# Reshaping a nanobody against a ricin B lectin domain

Our starting design is a nanobody that sits with its CDR3 loop along a strand of the target, a ricin B lectin domain-containing protein from Neoptera.

The target: MPYFYIQNIEIELVLDLKEAEDEGEDEVLMYPYHGGPNQLWEYKDGMIYSKHNGLVLDLNVETGNVSTHEAHGGPNQKWHFDEDGTIRSDVEDLVLDISEGRIEPGTRVIGYSKHGGPNQIFRMVTVDEE

The starting nanobody: QVQLVESGGGLVQAGGSLRLSCAASESLSSIYLLGWFRQAPGPEREFVATIRVSDDRTYYRNSVKGRFTISRDNAKNTVYLQMNNMKPEDTAVYYCAALVPDPGRPFFYTLYWGQGTQVTVSS

This is the structural model for those sequences.
Amino acid sequence: MPYFYIQNIEIELVLDLKEAEDEGEDEVLMYPYHGGPNQLWEYKDGMIYSKHNGLVLDLNVETGNVSTHEAHGGPNQKWHFDEDGTIRSDVEDLVLDISEGRIEPGTRVIGYSKHGGPNQIFRMVTVDEE
Amino acid sequence: QVQLVESGGGLVQAGGSLRLSCAASESLSSIYLLGWFRQAPGPEREFVATIRVSDDRTYYRNSVKGRFTISRDNAKNTVYLQMNNMKPEDTAVYYCAALVPDPGRPFFYTLYWGQGTQVTVSS
């Protein structure tokens, strides 16, 4: 499977994995594209793998936060790219959402009820390997 | 599918100017977004400038605003980067990029890169 980045439809920010500096969880946030492995993903077996650390996008069902965790294949790690540009979880059909509609660098990505606003619409861009 | 060939790189003194060209193998009208990125020795490839084909909307990295201008010539299938008042920190390999919609798949695109052209700014 080719690697791709996930870009917001309205502003040219992409999903970016920021590793925790302390004992906290890694953060998935919006950031300007630079092409590093922490902005590249691979889709396999319904899960979205980070090129950076090999972990998968994981929806925390208690908090709504999206981070990365070791793959186990549960519904909170299964994602679908729908034809309306949303990226939908198997958990209650929640979608990837830029927190509180603030599409700016550093804003966290969460799972939220679908409403179709621009903060829930993404394009998936396959990168040509050099 | 889309091939991009950069030219115009080279050595320039600080304060000087240089113009990069990127020839595309297909009509620019089939491309959603054209742009320039650069990679200095070190960490990452960084955005420089983009132009949206449908309406010529441009966007620039803050550090190059007012010094660099992106433009295109549809007849020649070519996009340009005019770089003025160049600084040593502009030294990098510059890559042309094209974002092309995948046929039949809404919200899916492929990003194509050129091979890069070296730009060196001496102090």
């Amino acid at each position: 499977m080719p690697y791709f980045y996930i870009q917001n439809i309205e502003i040219e920010l992409v999903l970016d994995l920021k590793e925790a500096e302390d004992e906290g969880e890694d953060e998935v946030l919006m950031y300007p594209y630079h092409g590093g492995p922490n902005q590249l993903w691979e889709y396999k077996d319904g899960m979205i793998y980070s090129k950076h650390n090999g972990l998968v996008l994981d929806l925390n069902v208690e908090t709504g936060n999206v981070s990365t965790h070791e793959a186990h294949g549960g519904p909170n790690q299964k994602w679908h790219f729908d034809e309306d540009g949303t990226i939908r979880s198997d958990v209650e059909d929640l979608v990837l959402d830029i927190s509180e509609g603030r599409i700016e660098p550093g804003t966290r990505v969460i799972g939220y009820s679908k409403h179709g606003g621009p903060n829930q619409i993404f394009r998936m861009v396959t990168v040509d390997e050099e | 599918q889309v091939q991009l060939v950069e030219s115009g790189g080279g050595l320039v003194q600080a304060g000087g100017s240089l113009r990069l060209s990127c020839a595309a193998s297909e009509s620019l009208s089939s491309i959603y977004l054209l742009g320039w990125f650069r990679q200095a020795p070190g960490p990452e490839r960084e955005f420089v400038a983009t132009i949206r084909v449908s309406d010529d909307r441009t966007y620039y990295r803050n550090s190059v605003k007012g010094r660099f201008t992106i433009s295109r010539d549809n007849a020649k299938n070519t996009v340009y980067l005019q770089m003025n008042n160049m600084k040593p920190e502009d030294t990098a390999v510059y890559y042309c990029a094209a974002l092309v919609p995948d046929p039949g798949r809404p919200f899916f695109y492929t990003l194509y890169w050129g091979q890069g052209t070296q730009v060196t700014v001496s102090s």

Numbering is sequential along each chain, not by an antibody scheme. Nanobody residues F107, Y109 and L111 make backbone hydrogen bonds with target M124 and T126, while CDR3 side chains pack around that strand. To one side, the nanobody's framework meets target Y33 and H34.

Every structure here is computed, and every change in binding reflects how a structure prediction model rates the interface, not a measurement. Each trial alters the best design so far, the baseline.

## F to W at position 108

We begin in CDR3, where F108 packs against target F81 and M124. The predicted verdict on tryptophan is beneficial, and this becomes the baseline. W108 keeps those partners and reaches target F4, although nanobody L111 loses target Y5. The larger ring probably fills this hydrophobic patch more fully.

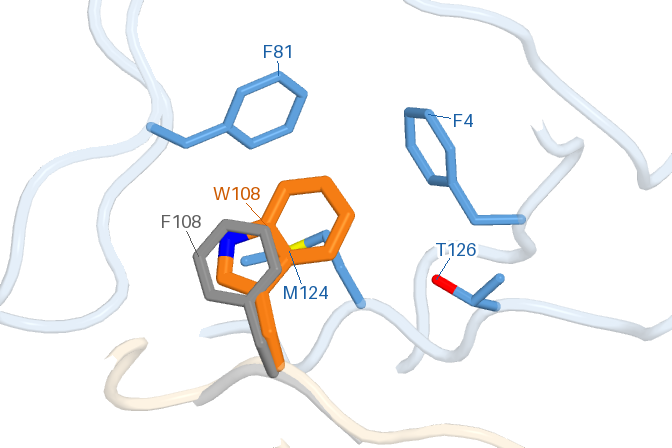
F to W at position 108 by target F4, F81 and M124, with the old side chain gray, the new one orange and target residues blue. Here and below, any dashes link polar atoms that lie close in one sampled model; the text follows the consensus of the predictions, so the two can differ.

## Y to W at position 32, F to Y at 107, Y to N at 109

Y32, in CDR1, grazes target R123. F107 lies among target I9, E83, D84, G85 and I121, and Y109 packs on R123 and V125. This variant is predicted to bind far worse, so the baseline stands. The model finds no convincing placement, and we cannot single out a substitution.

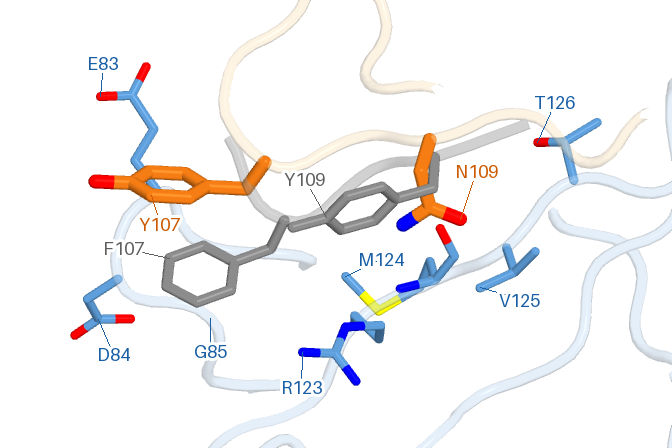
F to Y at 107 and Y to N at 109, overlaid on the baseline pose near target E83–G85 and R123–T126.

## Y to I at position 109

Now only Y109 changes, giving up its ring against target R123 and V125. The sequence containing isoleucine is expected to bind much more loosely and is dropped. I109 keeps the same partners and backbone bonds, though nanobody L99 loses V125. The contacts explain little; perhaps a flat ring covers the arginine better.

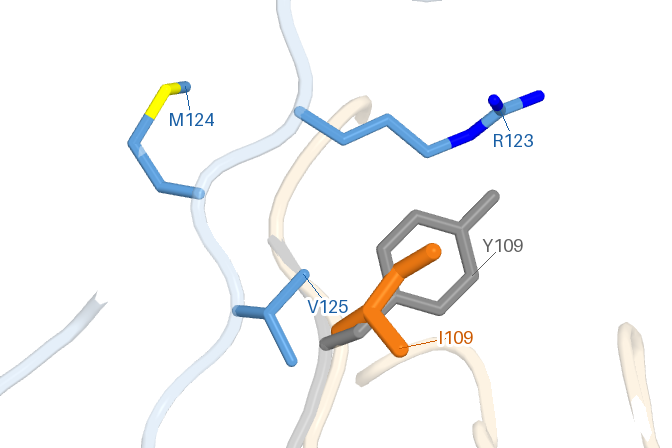
Y to I at position 109 beside target R123, M124 and V125.

## L to F at position 99

L99, early in CDR3, packs on target V125. Phenylalanine is predicted to be inconsequential, and we keep leucine. F99 still meets V125, while Y109 loses it. Elsewhere, nanobody R45, F47 and P106 pick up target H34, E12 and E83 respectively, with no evident net benefit.

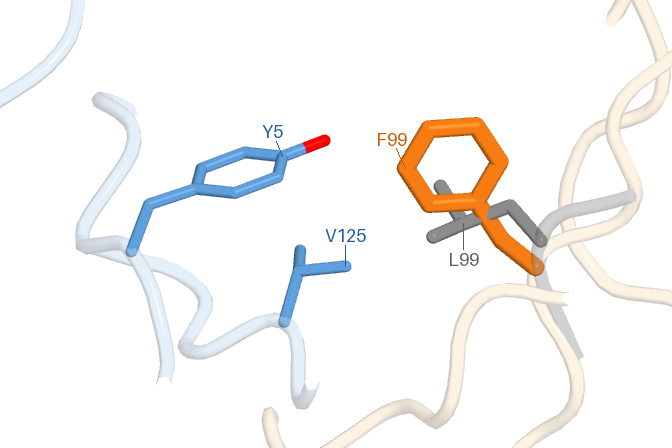
L to F at position 99 near target Y5 and V125.

## Y to R at position 109

Here arginine replaces the tyrosine lying against target R123 and V125. The variant binds far worse in the prediction and is set aside. No reliable pose emerges; a positive charge beside R123 may compound the loss of the ring.

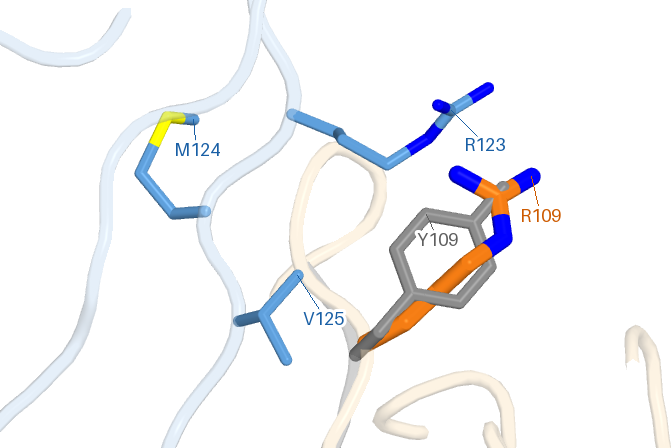
Y to R at position 109, overlaid on the baseline pose by target R123–V125.

## L to V at position 99, F to Y at 107, T to D at 110

L99 touches target V125, F107 sits between I9, I121 and the E83–G85 stretch, and T110 skims V125 and T126. This sequence is expected to bind with essentially unchanged tightness, so the baseline stays. All three replacements retain their contacts, and nanobody Y59 gains target E12. Together, they appear tolerated.

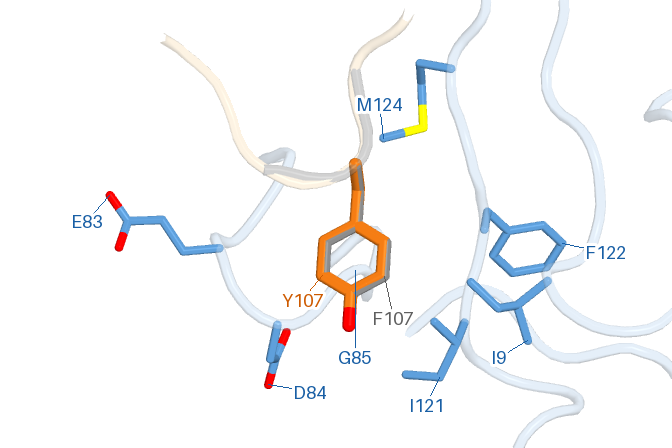
F to Y at position 107 among target I9, E83–G85 and I121.

## P to N at position 106

P106, in CDR3, only brushes target E83. The computed verdict on asparagine is inconsequential, and proline remains. N106 does hydrogen-bond to E83, but such a bond may merely replace one with water.

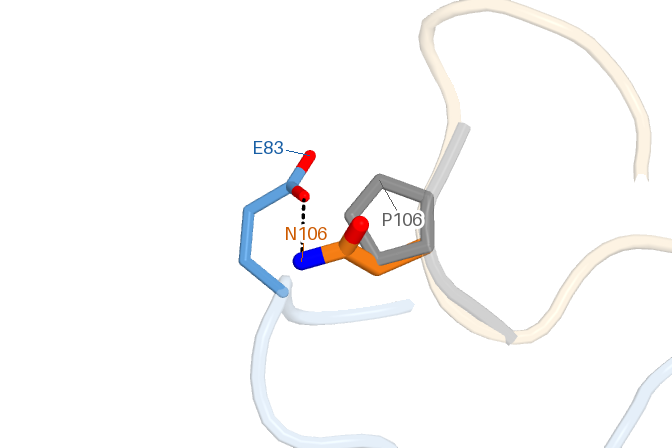
P to N at position 106 beside target E83.

## L to M at position 99, F to L at 107, Y to W at 109

L99 and Y109 share target V125, Y109 also covers R123, and F107 rests against E83–G85. The variant is modelled as binding far worse, and we discard it. Its placement is uncertain. Reshaping both aromatic positions may spoil the fit, but the effects cannot be separated.

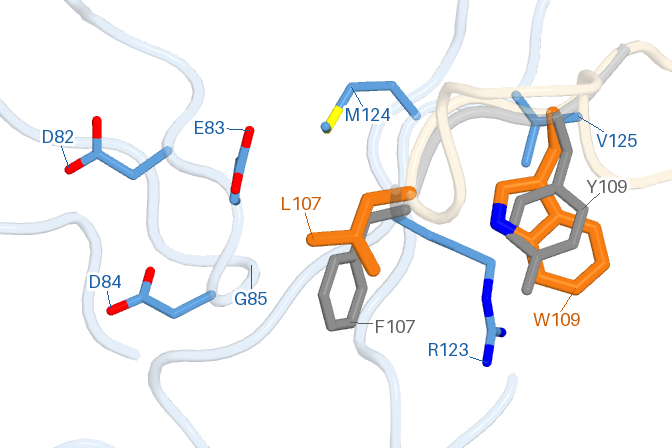
F to L at 107 and Y to W at 109 near target D82–G85 and R123–V125.

## F to P at position 107

Besides packing its ring, F107 hydrogen-bonds through its backbone to target M124. The sequence containing proline is predicted to bind much more loosely and goes no further. There is no dependable pose. Proline lacks both the aromatic ring and a backbone NH, so it plausibly disrupts packing and strand pairing together.

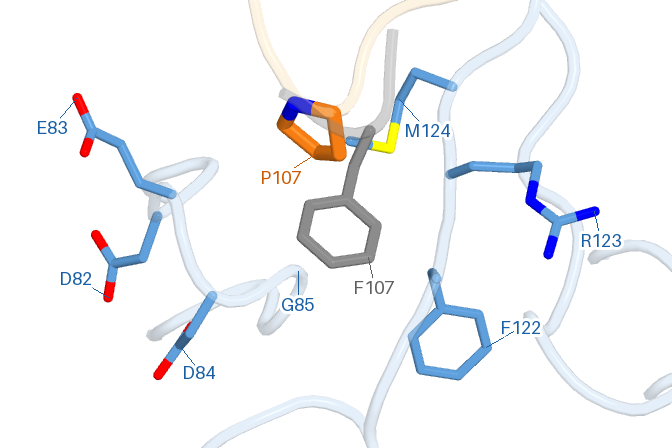
F to P at position 107 near target D82–G85 and F122–M124.

## L to I at position 111

In the baseline, L111 holds the target only by its backbone bond to T126. The predicted verdict on isoleucine is beneficial, and we carry it forward. I111 keeps that bond and packs on target V125 and V127; its branched, nonpolar side chain probably suits both the strand shape and these valines. Meanwhile Y109 loses V125, and nanobody R45 and P106 gain target H34 and E83.

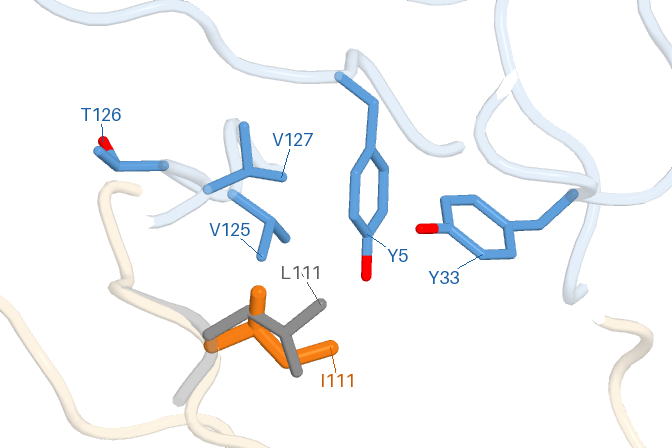
L to I at position 111 near target Y5 and V125–V127.

## Y to I at position 109, alongside I111

Y109 now packs only on target R123, while still pairing with M124 and T126. The isoleucine variant is expected to bind far worse, so tyrosine stays. This time no credible pose appears, suggesting that the ring matters even without V125.

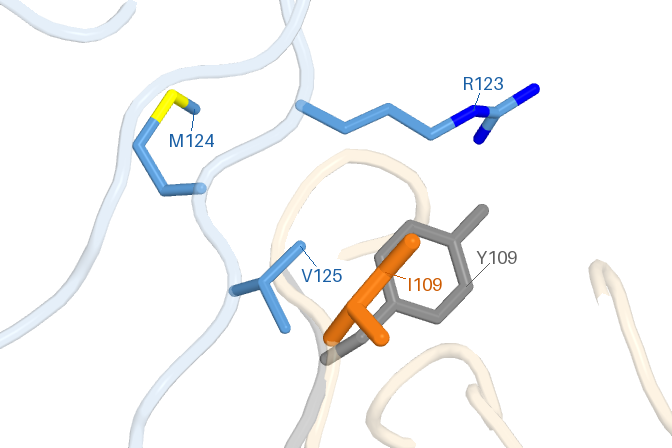
Y to I at position 109 next to target R123–V125.

## P to I at position 106, T to V at 110, I to T at 111

P106 rests on target E83, T110 skims V125 and T126, and I111 packs on V125 and V127. This sequence is predicted to bind much more loosely and is not retained. The model cannot settle on a placement. Lost nonpolar packing at 111 is one candidate, though this trial does not isolate it.

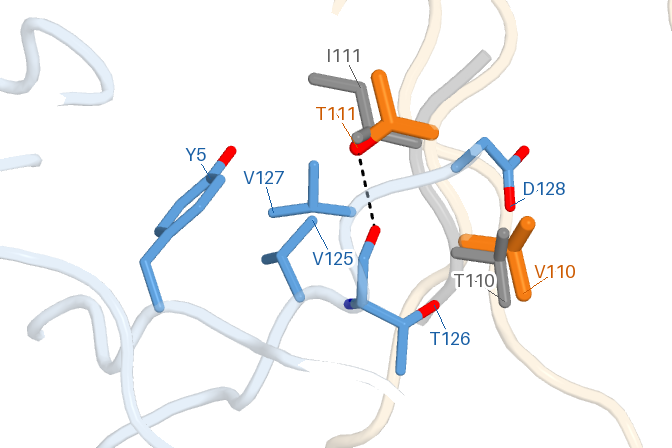
T to V at 110 and I to T at 111 near target Y5 and V125–D128.

## Y to R at position 59

Over in CDR2, Y59 lightly touches target E10 and E12. Arginine is computed to be inconsequential, leaving the baseline unchanged. R59 forms a salt bridge with E12 and a hydrogen bond to the E10 backbone, and nanobody E44 hydrogen-bonds to target H34. The cost of shedding water may offset these gains.

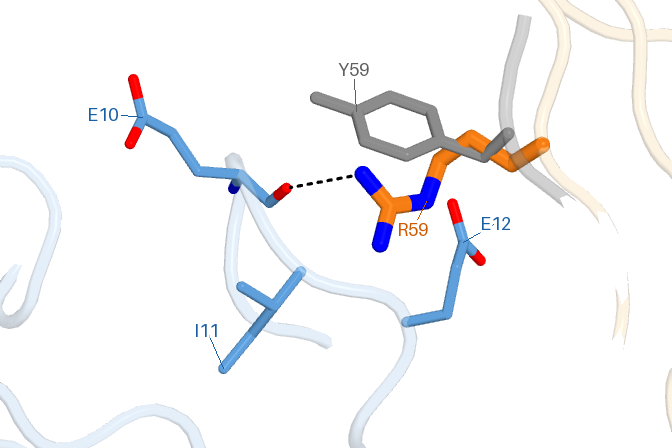
Y to R at position 59 beside target E10, I11 and E12.

## L to W at position 99, F to K at 107, W to L at 108

L99 meets target V125, F107 lies between I9, I121 and E83–G85, and W108 covers F4, F81 and M124. The variant is predicted to bind far worse and is left behind. No trustworthy pose results. Lysine might seem suited to target E83 and D84, but removing both rings probably costs too much packing; W99 could also contribute.

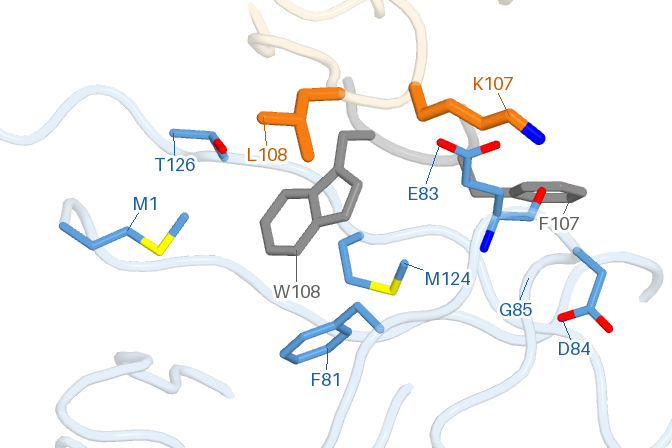
F to K at 107 and W to L at 108, overlaid on the baseline pose near target F81, E83–G85 and M124.

## L to I at position 33, Y to N at 59, F to Y at 107

L33, in CDR1, has no consistent partner, Y59 grazes target E10 and E12, and F107 occupies its site by E83–G85. This sequence is expected to bind more tightly, and all three substitutions enter the baseline. I33 just reaches target R123, N59 packs on E12, and Y107 keeps the contacts of phenylalanine. None can take the credit alone, particularly since Y107 has already appeared in a neutral combination.

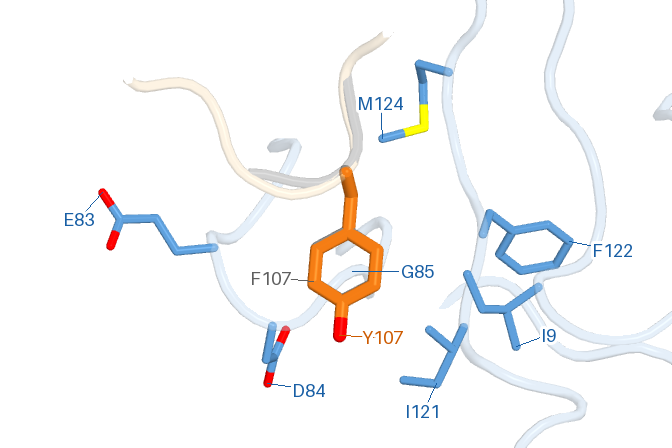
F to Y at position 107 surrounded by target I9, E83–G85 and I121.

## R to T at position 57

R57, in CDR2, makes no lasting contact with the target. The predicted verdict on threonine is inconsequential, and we keep arginine. T57 finds no steady partner either, which likely explains the indifference.

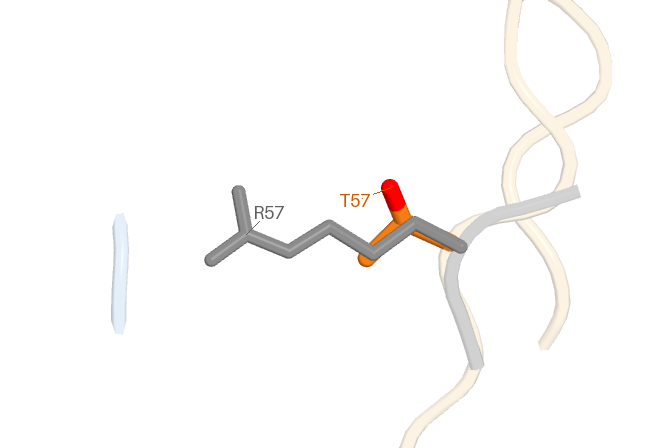
R to T at position 57, with no target residue close enough to draw.

## I to T at position 111

I111 packs on target V125 and V127 and bonds to the T126 backbone. The threonine variant is modelled as binding far worse, so isoleucine stays. No clear pose survives. Threonine is similarly branched but smaller and polar, so branching alone seems insufficient. This substitution could account for the loss in the earlier combination containing it.

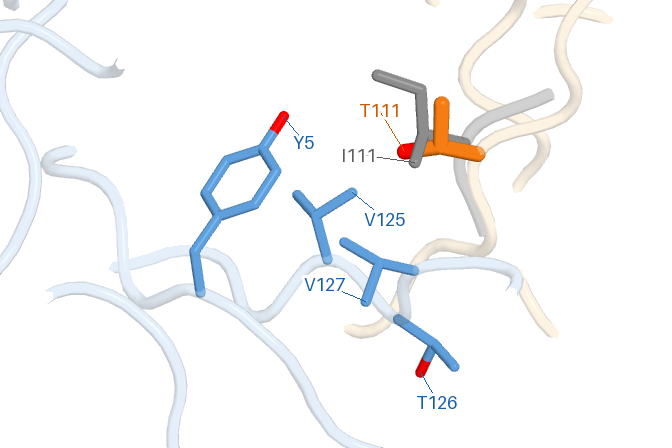
I to T at position 111 near target Y5 and V125–V127.

## The resulting design

The best design carries I33, N59, Y107, W108 and I111. It has a confidently modelled interface and is predicted to bind far better than the start.

Its sequence: QVQLVESGGGLVQAGGSLRLSCAASESLSSIYILGWFRQAPGPEREFVATIRVSDDRTNYRNSVKGRFTISRDNAKNTVYLQMNNMKPEDTAVYYCAALVPDPGRPYWYTIYWGQGTQVTVSS

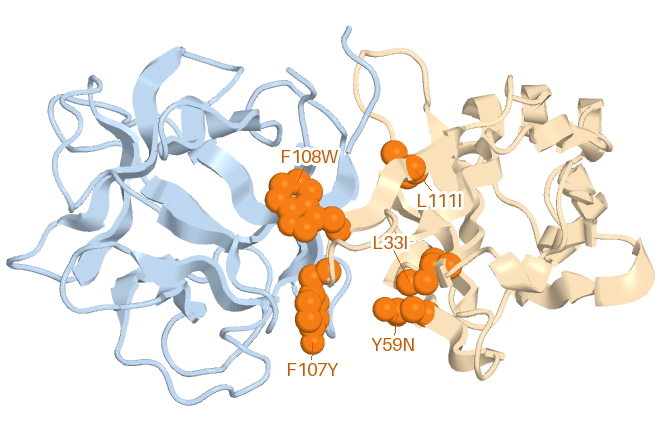
The whole final complex, with the target pale blue, the nanobody pale orange and side chains that differ from the start as orange spheres.

## What this target wants

The predictions favor a CDR3 that pairs its backbone with target M124 and T126 and packs large side chains around them. They favor phenylalanine or tyrosine at nanobody position 107, between target I9, I121 and E83–G85; tryptophan at 108, against F4, F81 and M124; tyrosine at 109, over R123; and isoleucine at 111, against V125 and V127.

They argue against proline at 107, isoleucine or arginine at 109, and threonine at 111. Every variant that gives up Y109 or an aromatic ring at 107 fares far worse in the model. Nanobody positions 57, 59, 99 and 106 tolerate some variety, but new polar bonds at the edge, to target E12 or E83, bring no clear predicted gain by themselves.